# Substitutions in a nanobody against an SGNH hydrolase-type esterase

The target was an SGNH hydrolase-type esterase domain-containing protein from Bacillota.

Target sequence: MKNVMIFGDSNTWGWDPSNDLVEVIKRWPDEVRWAGILQTELGDDFKVIPEGLNGRTTVWDDPIEEYRCGKDQIIPLLDTHAPLDLVIIMIGTNDLKCRYTVTAQDIANGASIVLDKTLAQVGAFGPNGPKVLLIAPPPLGPIEDGIFKFMFEGNREKSVQMAKFYQGVAESRGVPFFDASTVAKVSDIDGLHLGVDGHAALGKAVAAEVKKILG

Starting nanobody, numbered sequentially along the chain: QVQLVESGGGLVQPGGSLRLSCAASGFTFDDYSMGWFRQDPGKEREFVAALRGSGKSAAYADSVKGRFTISRDNAKNTLYLQMNNPKPEDTAVYYCARPEGFFYSASRRAPLYWGQGTQVTVSS

Co-folded model of the target and the binder:
């Protein structure tokens, strides 16, 4: 049994892009989410442990929603789910919120802090030591209206630039890298969250990457 | 005051068509996404369709996809639902809704503005 934890945000949690329009927040069913697709593609020799949190950042405290800072959360989660064979990190989209006022390089440096803390937590891993896959999250699409328009205003180009800096972070630490934009796009509904097709494409592509790493 | 007034409901035959309208006032209509929901007595309100302020992106519930079309006329501050090939299970009170425009919370029960609804009955 190989244990794979995914450290993610609302796209891992399974936020429905139509949530602007509802009183009760909808969450995609487990089998639709890319973590669930990953579990299905890997089969029973793997256990996928999804740790998606809506609004999770790399290193930034959110003064409005609170408790969103990924670097403060990663170590407790690693220890809670030990022993792990692989940790997949896909966070940074929420760092694009205008209230943080950071560059794409700052976001990648924030991801590097979470990555370095994960690699340093050697006791959370099995005898083969720490293994991490760093994923650059899919960039923003157009956000024309709704609650996210001003929250992410003007940051679409910055979101496209993140992948090159994430690749540099991964290469400098000698860990595998995957660019989610090669296979998945966010839904046109809110320009931010994955729809059914994006979840399926991402889960299938990451399954191939996990097999290369662990298999 | 945000006001949403639905009209155009009534009795329709299976396989026919009906067009619902929602007149909106009290806000800048084209700045907001709008949606249609429906409810049978004793059941939870059900999402039908949503449309962004520009009119360029729509979402539909699986149960109505391919049969219903949401549209808007921003010059008239009016949202529409074209109901083609309705089925008896489409019988419900249909509500026009505007979502909360400016605030997001991870634990939200976001208020929606609703109209009073219009009854659609599809004869069996």
């Amino acid at each position: 049994m190989k244990n794979v934890m995914i450290f993610g945000d609302s796209n891992t949690w399974g936020w429905d892009p139509s949530n602007d329009l509802v009183e009760v927040i909808k969450r995609w069913p487990d089998e639709v989410r890319w973590a669930g697709i990953l579990q299905t593609e890997l089969g029973d020799d793997f256990k996928v442990i999804p740790e998606g949190l809506n609004g999770r950042t790399t290193v930034w405290d959110d003064p409005i929603e609170e408790y969103r800072c990924g670097k403060d959360q990663i170590i407790p989660l690693l220890d809670t789910h030990a022993p792990l064979d692989l940790v997949i990190i896909m966070i940074g989209t929420n760092d694009l919120k205008c209230r943080y006022t950071v560059t794409a390089q700052d976001i990648a440096n924030g991801a590097s802090i979470v990555l370095d803390k994960t690699l340093a937590q050697v006791g959370a891993f099995g005898p083969n030591g720490p293994k991490v896959l760093l994923i650059a999250p899919p960039p923003l699409g157009p956000i024309e209206d709704g609650i996210f328009k001003f929250m992410f205003e003007g940051n679409r180009e910055k979101s496209v630039q993140m992948a090159k800096f994430y690749q540099g972070v991964a290469e400098s630490r000698g860990v595998p890298f995957f660019d989610a934009s090669t296979v998945a796009k966010v839904s046109d509904i809110d320009g931010l969250h994955l729809g059914v097709d994006g979840h399926a494409a991402l889960g299938k592509a990451v399954a191939a990457e996990v097999k290369k790493i662990l298999g | 005051q945000v006001q949403l007034v639905e009209s155009g409901g009534g009795l329709v035959q299976p396989g026919g068509s009906l067009r619902l309208s929602c007149a909106a006032s009290g806000f800048t209509f084209d700045d907001y996404s709008m949606g249609w929901f429906r409810q049978d007595p004793g059941k939870e309100r059900e999402f039908v369709a949503a449309l962004r302020g520009s009119g360029k992106s729509a979402a539909y519930a699986d149960s109505v996809k391919g049969r219903f079309t949401i549209s808007r006329d921003n010059a008239k501050n009016t949202l529409y639902l074209q109901m083609n090939n309705p089925k008896p299970e489409d019988t419900a009170v249909y509500y026009c809704a505007r979502p909360e425009g400016f605030f997001y919370s991870a634990s939200r029960r976001a208020p929606l503005y609703w109209g009073q609804g219009t009854q659609v009955t599809v004869s069996s």

All structures and binding effects described here were computed, and none was measured.

1. With P to I at position 99 and G to K at position 101, both in CDR3, predicted affinity for the target fell. In the starting binder, P99 rested against the target's D20 and L21, while G101 just grazed its I147. The mutant could not be placed reliably on the target. Losing proline's rigidity or adding a long, charged chain beside a hydrophobic residue may have been responsible. The starting design remained the current lead.

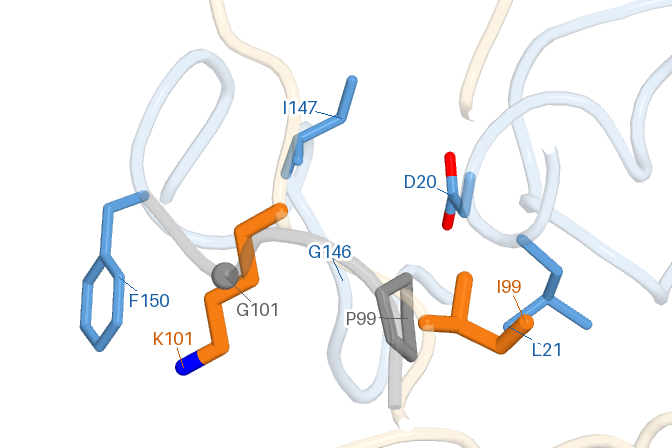
P to I at 99 and G to K at 101, laid onto the earlier pose near target D20, L21 and I147, with old side chains gray, new ones orange and target residues blue. Dashes in these pictures mark polar contacts in a single prediction; the text goes by what most predictions agree on, which may be fewer bonds.

2. Carrying A to M at position 59, Y to V at position 104 and R to H at position 108, the binder was predicted to attach about as firmly as before. In CDR2, the longer M59 kept alanine's contact with the target's I189 and also reached its S18. In CDR3, V104 lost tyrosine's packing against the target's W15 and F148, and H108 gave up a faint touch on its E23 and I25. Gains and losses may have cancelled, and none of the substitutions was kept.

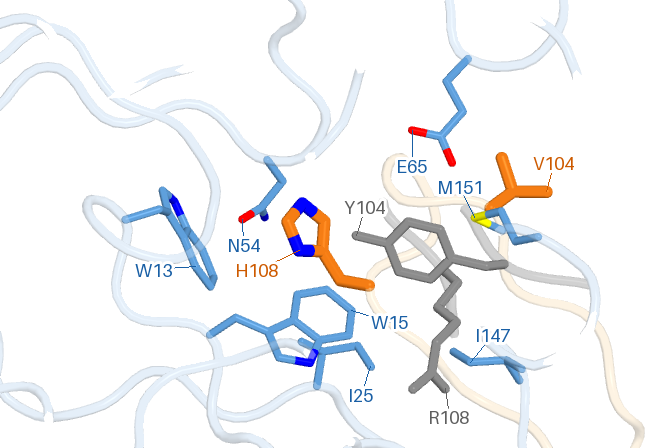
Y to V at 104 and R to H at 108, with target residues including W15, I25 and E65.

3. Given L to I at position 112 in CDR3, the model expected essentially unaltered binding. Leucine lay along the target's L21, V22 and E23, whereas isoleucine, which branches closer to the backbone, met only V22. The narrower hydrophobic contact apparently sufficed, but the current lead kept its leucine.

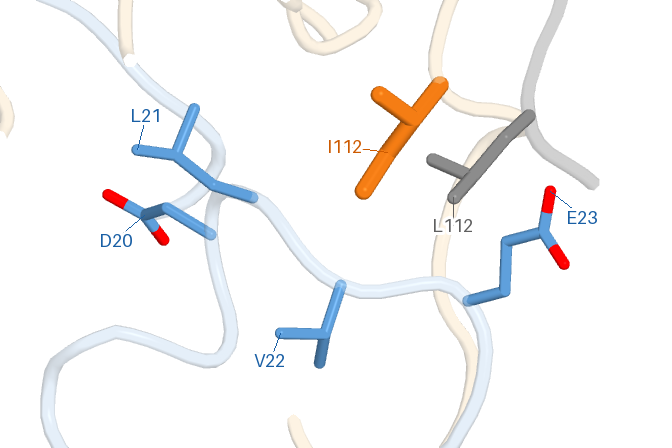
L to I at 112, beside target D20, L21, V22 and E23.

4. When P to F at position 99, R to L at position 108 and L to I at position 112 were combined, computed affinity decreased. No dependable binding geometry emerged, so new contacts could not be read. Isoleucine at 112 had been tolerated alone and R108 had only a marginal contact, which casts suspicion on the bulky ring replacing P99 beside the target's D20 and L21. That substitution was not isolated, however. The mutant was dropped.

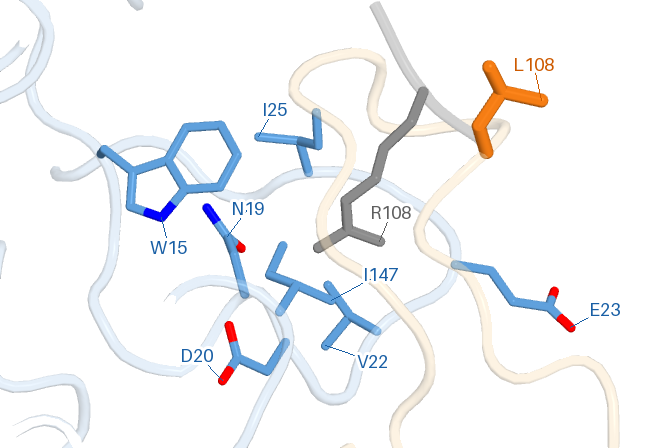
R to L at 108, laid onto the earlier pose near target V22, E23 and I25.

5. With S to R at position 33 in CDR1 and G to W at position 53 in CDR2, the binder was expected to hold the target less firmly. Both original residues hydrogen-bonded to the target's D145, S33 through its side chain and G53 through its backbone. The mutant's placement was uncertain. Although arginine could in principle pair with aspartate, such large side chains probably crowded a spot where small ones allowed a close approach. Neither was kept.

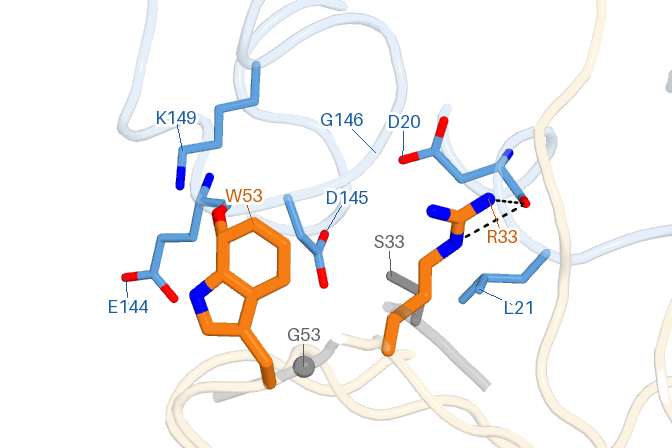
S to R at 33 and G to W at 53, near target E144, D145 and G146.

6. Given G to P at position 101, the model expected improved binding. Glycine had brushed the target's I147, and proline lightly touched both G146 and I147. So small a change in contact hardly explains the gain, but proline restricts the backbone and may have held CDR3 in a shape that suited this loop of the target. This mutant became the current lead.

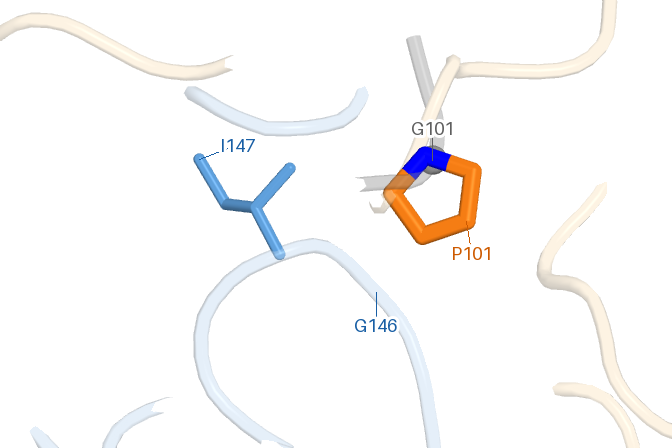
G to P at 101, next to target G146 and I147.

7. After R to Y at position 52, Y to M at position 104 and L to I at position 112, predicted affinity declined. In CDR2, R52 had formed salt bridges with the target's D20 and D145. Tyrosine gave these up, lying against those residues and L21 and keeping a hydrogen bond to the backbone of the target's I189. M104 still met the target's W15 and F148, lost I147 and made a backbone hydrogen bond to E65, while I112 had no lasting contact. The binder also shifted, breaking its S33 bond to the target's D145 and pairing its K56 with the target's E144. No one substitution could be blamed, and the current lead stood.

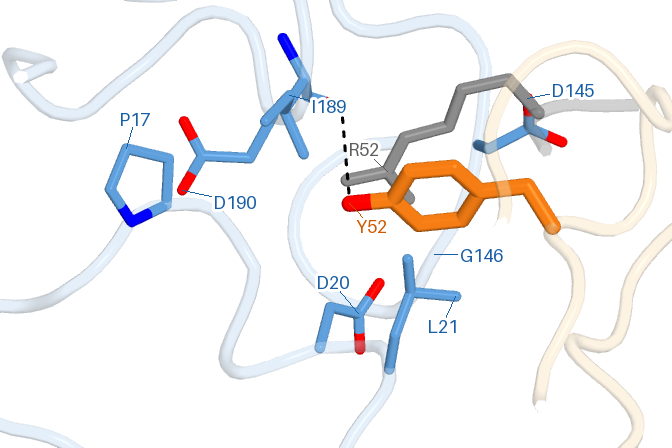
R to Y at 52, among target D20, L21, D145 and I189.

8. Carrying S to D at position 33 and E to M at position 100, the binder was predicted to attach far less firmly. S33 had hydrogen-bonded to the target's D145 through both side chain and backbone, whereas E100 in CDR3 only skimmed the target's I147. The model found no convincing arrangement for the mutant. Repulsion between the new aspartate and D145 is a plausible cause, though the methionine may have contributed. Both substitutions were discarded.

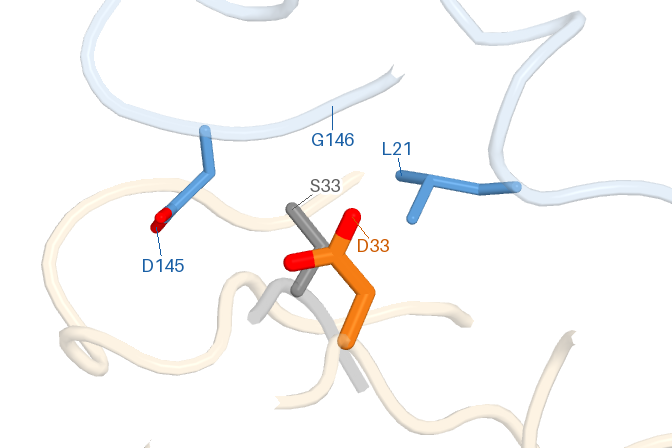
S to D at 33, near target L21, D145 and G146.

9. Given D to I at position 30 in CDR1 and P to R at position 111 in CDR3, the model expected stronger binding. Neither position made a persistent contact before or after, so the contacts do not explain this result. An indirect effect of loop shape or overall charge is possible. Both substitutions joined the current lead.

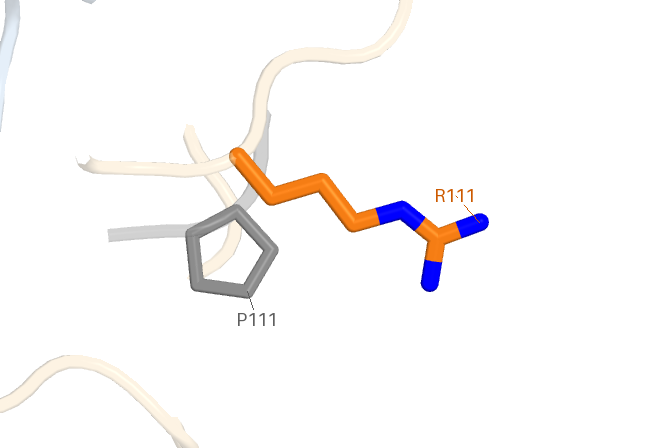
P to R at 111, with no target residue close enough to be drawn.

10. With P to N at position 99 and F to G at position 102, computed affinity dropped sharply. P99 had sat against the target's L21, but the polar asparagine only grazed that residue and D20, G146 and I147. Glycine lost F102's slight contact with the target's I147. Elsewhere, the binder's F37 and L112 gained packing against the target's L21, while its F47 lost the target's V22. Replacing a proline and introducing a glycine together may have left CDR3 too flexible. The current lead was unchanged.

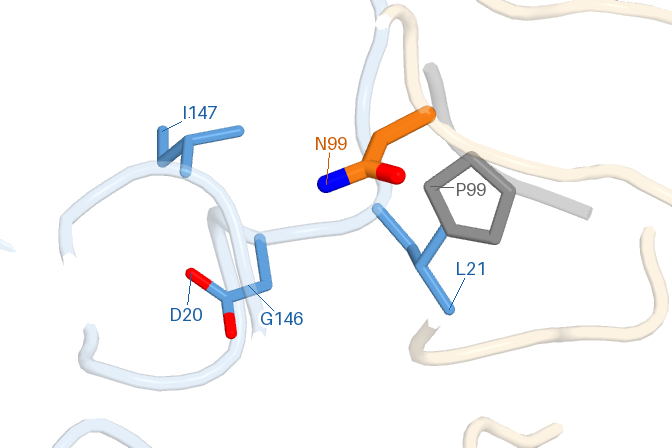
P to N at 99, with target D20, L21, G146 and I147.

11. Bearing T to I at position 28, R to Y at position 52 and E to D at position 100, the binder was predicted to attach much more firmly. Neither I28 in CDR1 nor D100 made a stable contact. Y52 traded arginine's salt bridges for a hydrogen bond to the backbone of the target's S18 and packing against its S18, D20, L21 and I189. The binder settled into a new position, where its D31 formed a salt bridge with the target's K149, a backbone-to-backbone hydrogen bond with G146 and a contact with F150. Its S33 let go of the target's D145, and its F37 and F47 left the target's V22. Tyrosine at 52 had also appeared in the less favorable mutant 7, so any benefit probably depended on the accompanying residues and the new seating. All three substitutions entered the current lead.

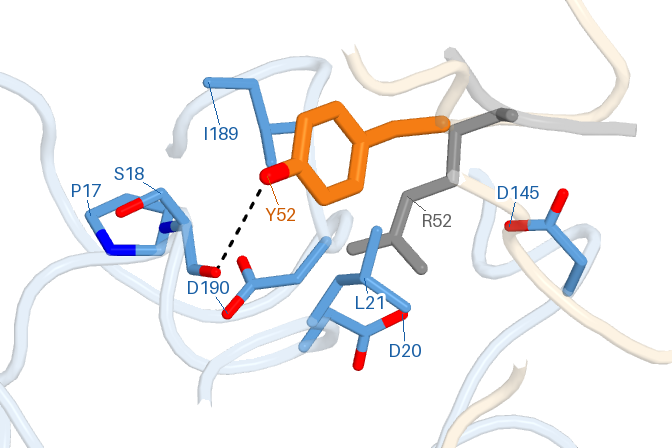
R to Y at 52, with target S18, D20, L21, D145 and I189.

12. Given Y to H at position 32 in CDR1, the model expected binding to stay about the same. Either ring made only glancing contact with the target's D145 and G146, suggesting that little rested on this side chain. The binder's neighboring S33 gained a hydrogen bond to the backbone of the target's D20 without a clear benefit. Tyrosine stayed.

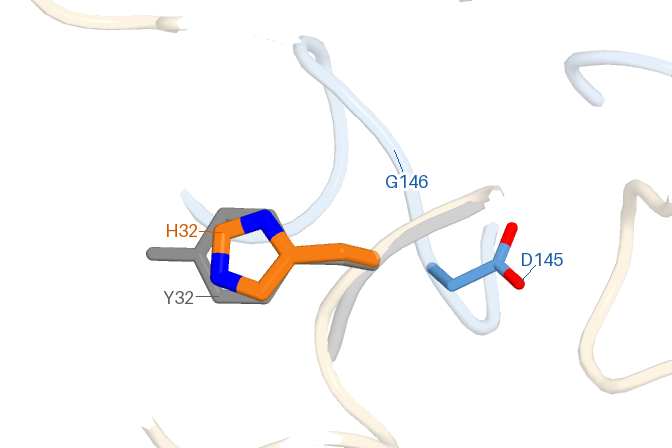
Y to H at 32, beside target D145 and G146.

13. Following S to N at position 105 and L to T at position 112, both in CDR3, predicted affinity fell steeply. S105 had been at the fringe of the target's E65, while L112 covered its L21, V22 and E23. The mutant had no trustworthy fit to the target. Since isoleucine had been tolerated at 112 in an earlier design, the smaller, more polar threonine may have offered too little hydrophobic surface, but an effect of N105 cannot be excluded. The mutant was set aside.

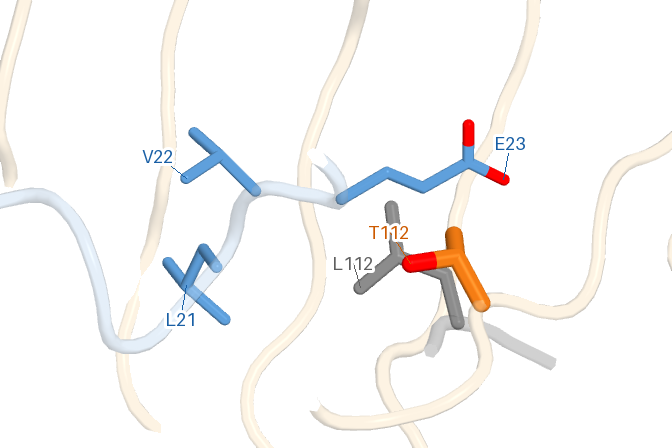
L to T at 112, near target L21, V22 and E23.

14. Carrying D to S at position 31 and Y to R at position 52, the binder was expected to hold on far more weakly. S31 lost aspartate's links to the target's G146, K149 and F150 and merely brushed D145. R52 recovered its salt bridges with the target's D20 and D145 but lacked tyrosine's bond to S18. The binder moved, and its S33 switched from the target's D20 back to D145. The restored salt bridges evidently did not make up for the losses, which supports the arrangement built around D31 and Y52 without separating their contributions. The current lead kept both.

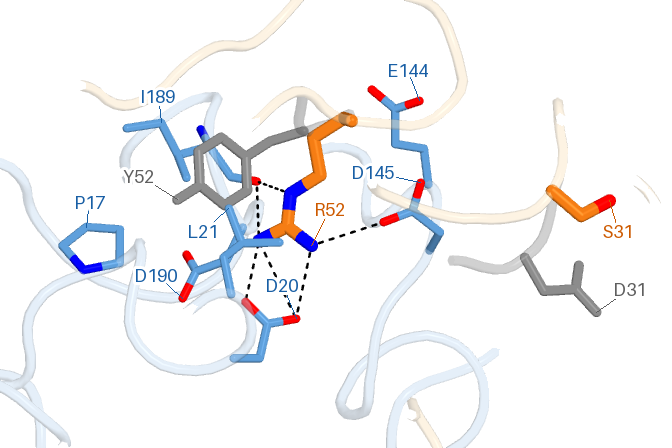
Y to R at 52 and D to S at 31, with target residues including D20, E144, D145 and I189.

15. Given P to G at position 101, the model expected diminished binding. Proline by now sat snugly against the target's I147, which glycine scarcely reached, and the binder's Y104 also lost contact with the target's W15. This reversal agreed with mutant 6 and suggests that proline both supplied a small hydrophobic surface and steadied the rest of CDR3. P101 was retained.

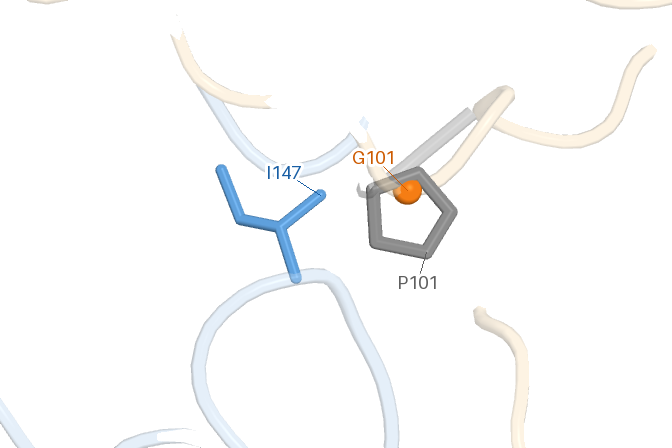
P to G at 101, next to target I147.

The best design overall was mutant 11, with a confidently modelled interface and much stronger predicted binding than the start. It carried T to I at 28, D to I at 30, R to Y at 52, E to D at 100, G to P at 101 and P to R at 111.

Final nanobody: QVQLVESGGGLVQPGGSLRLSCAASGFIFIDYSMGWFRQDPGKEREFVAALYGSGKSAAYADSVKGRFTISRDNAKNTLYLQMNNPKPEDTAVYYCARPDPFFYSASRRARLYWGQGTQVTVSS

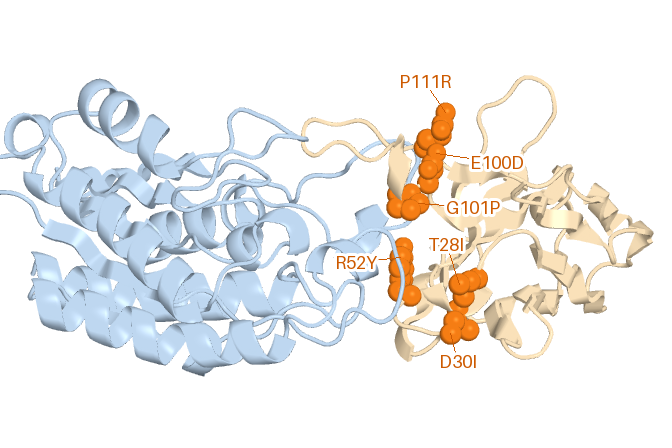
The final complex, with the target pale blue, the binder pale orange and side chains that differ from the start as orange spheres.

For this target, the predictions favored a binder that combined hydrophobic cover with well-placed polar contacts. The clearest preference was proline at binder position 101, against the target's I147. Aspartate at 31, paired with the target's K149, and tyrosine at 52, against its S18, D20, L21 and I189, were favored together. Small residues at 33, 53 and 54 bonded to the target's D20 or D145, and K56 paired with its E144. The target's L21 to E23 stretch was covered by the binder's F37, P99, A110, L112 and W114, with a branched hydrophobic residue appearing suitable at 112. Binder Y104 lay against the target's W15, I147, F148 and M151, although one early mutant lost this position's contacts at no net cost.

The predictions argued against glycine at 101. More tentatively, because these substitutions came with others, they disfavored replacing P99, putting bulk at 33 and 53, adding negative charge at 33, placing a small polar residue at 112, and giving up D31 and Y52 together.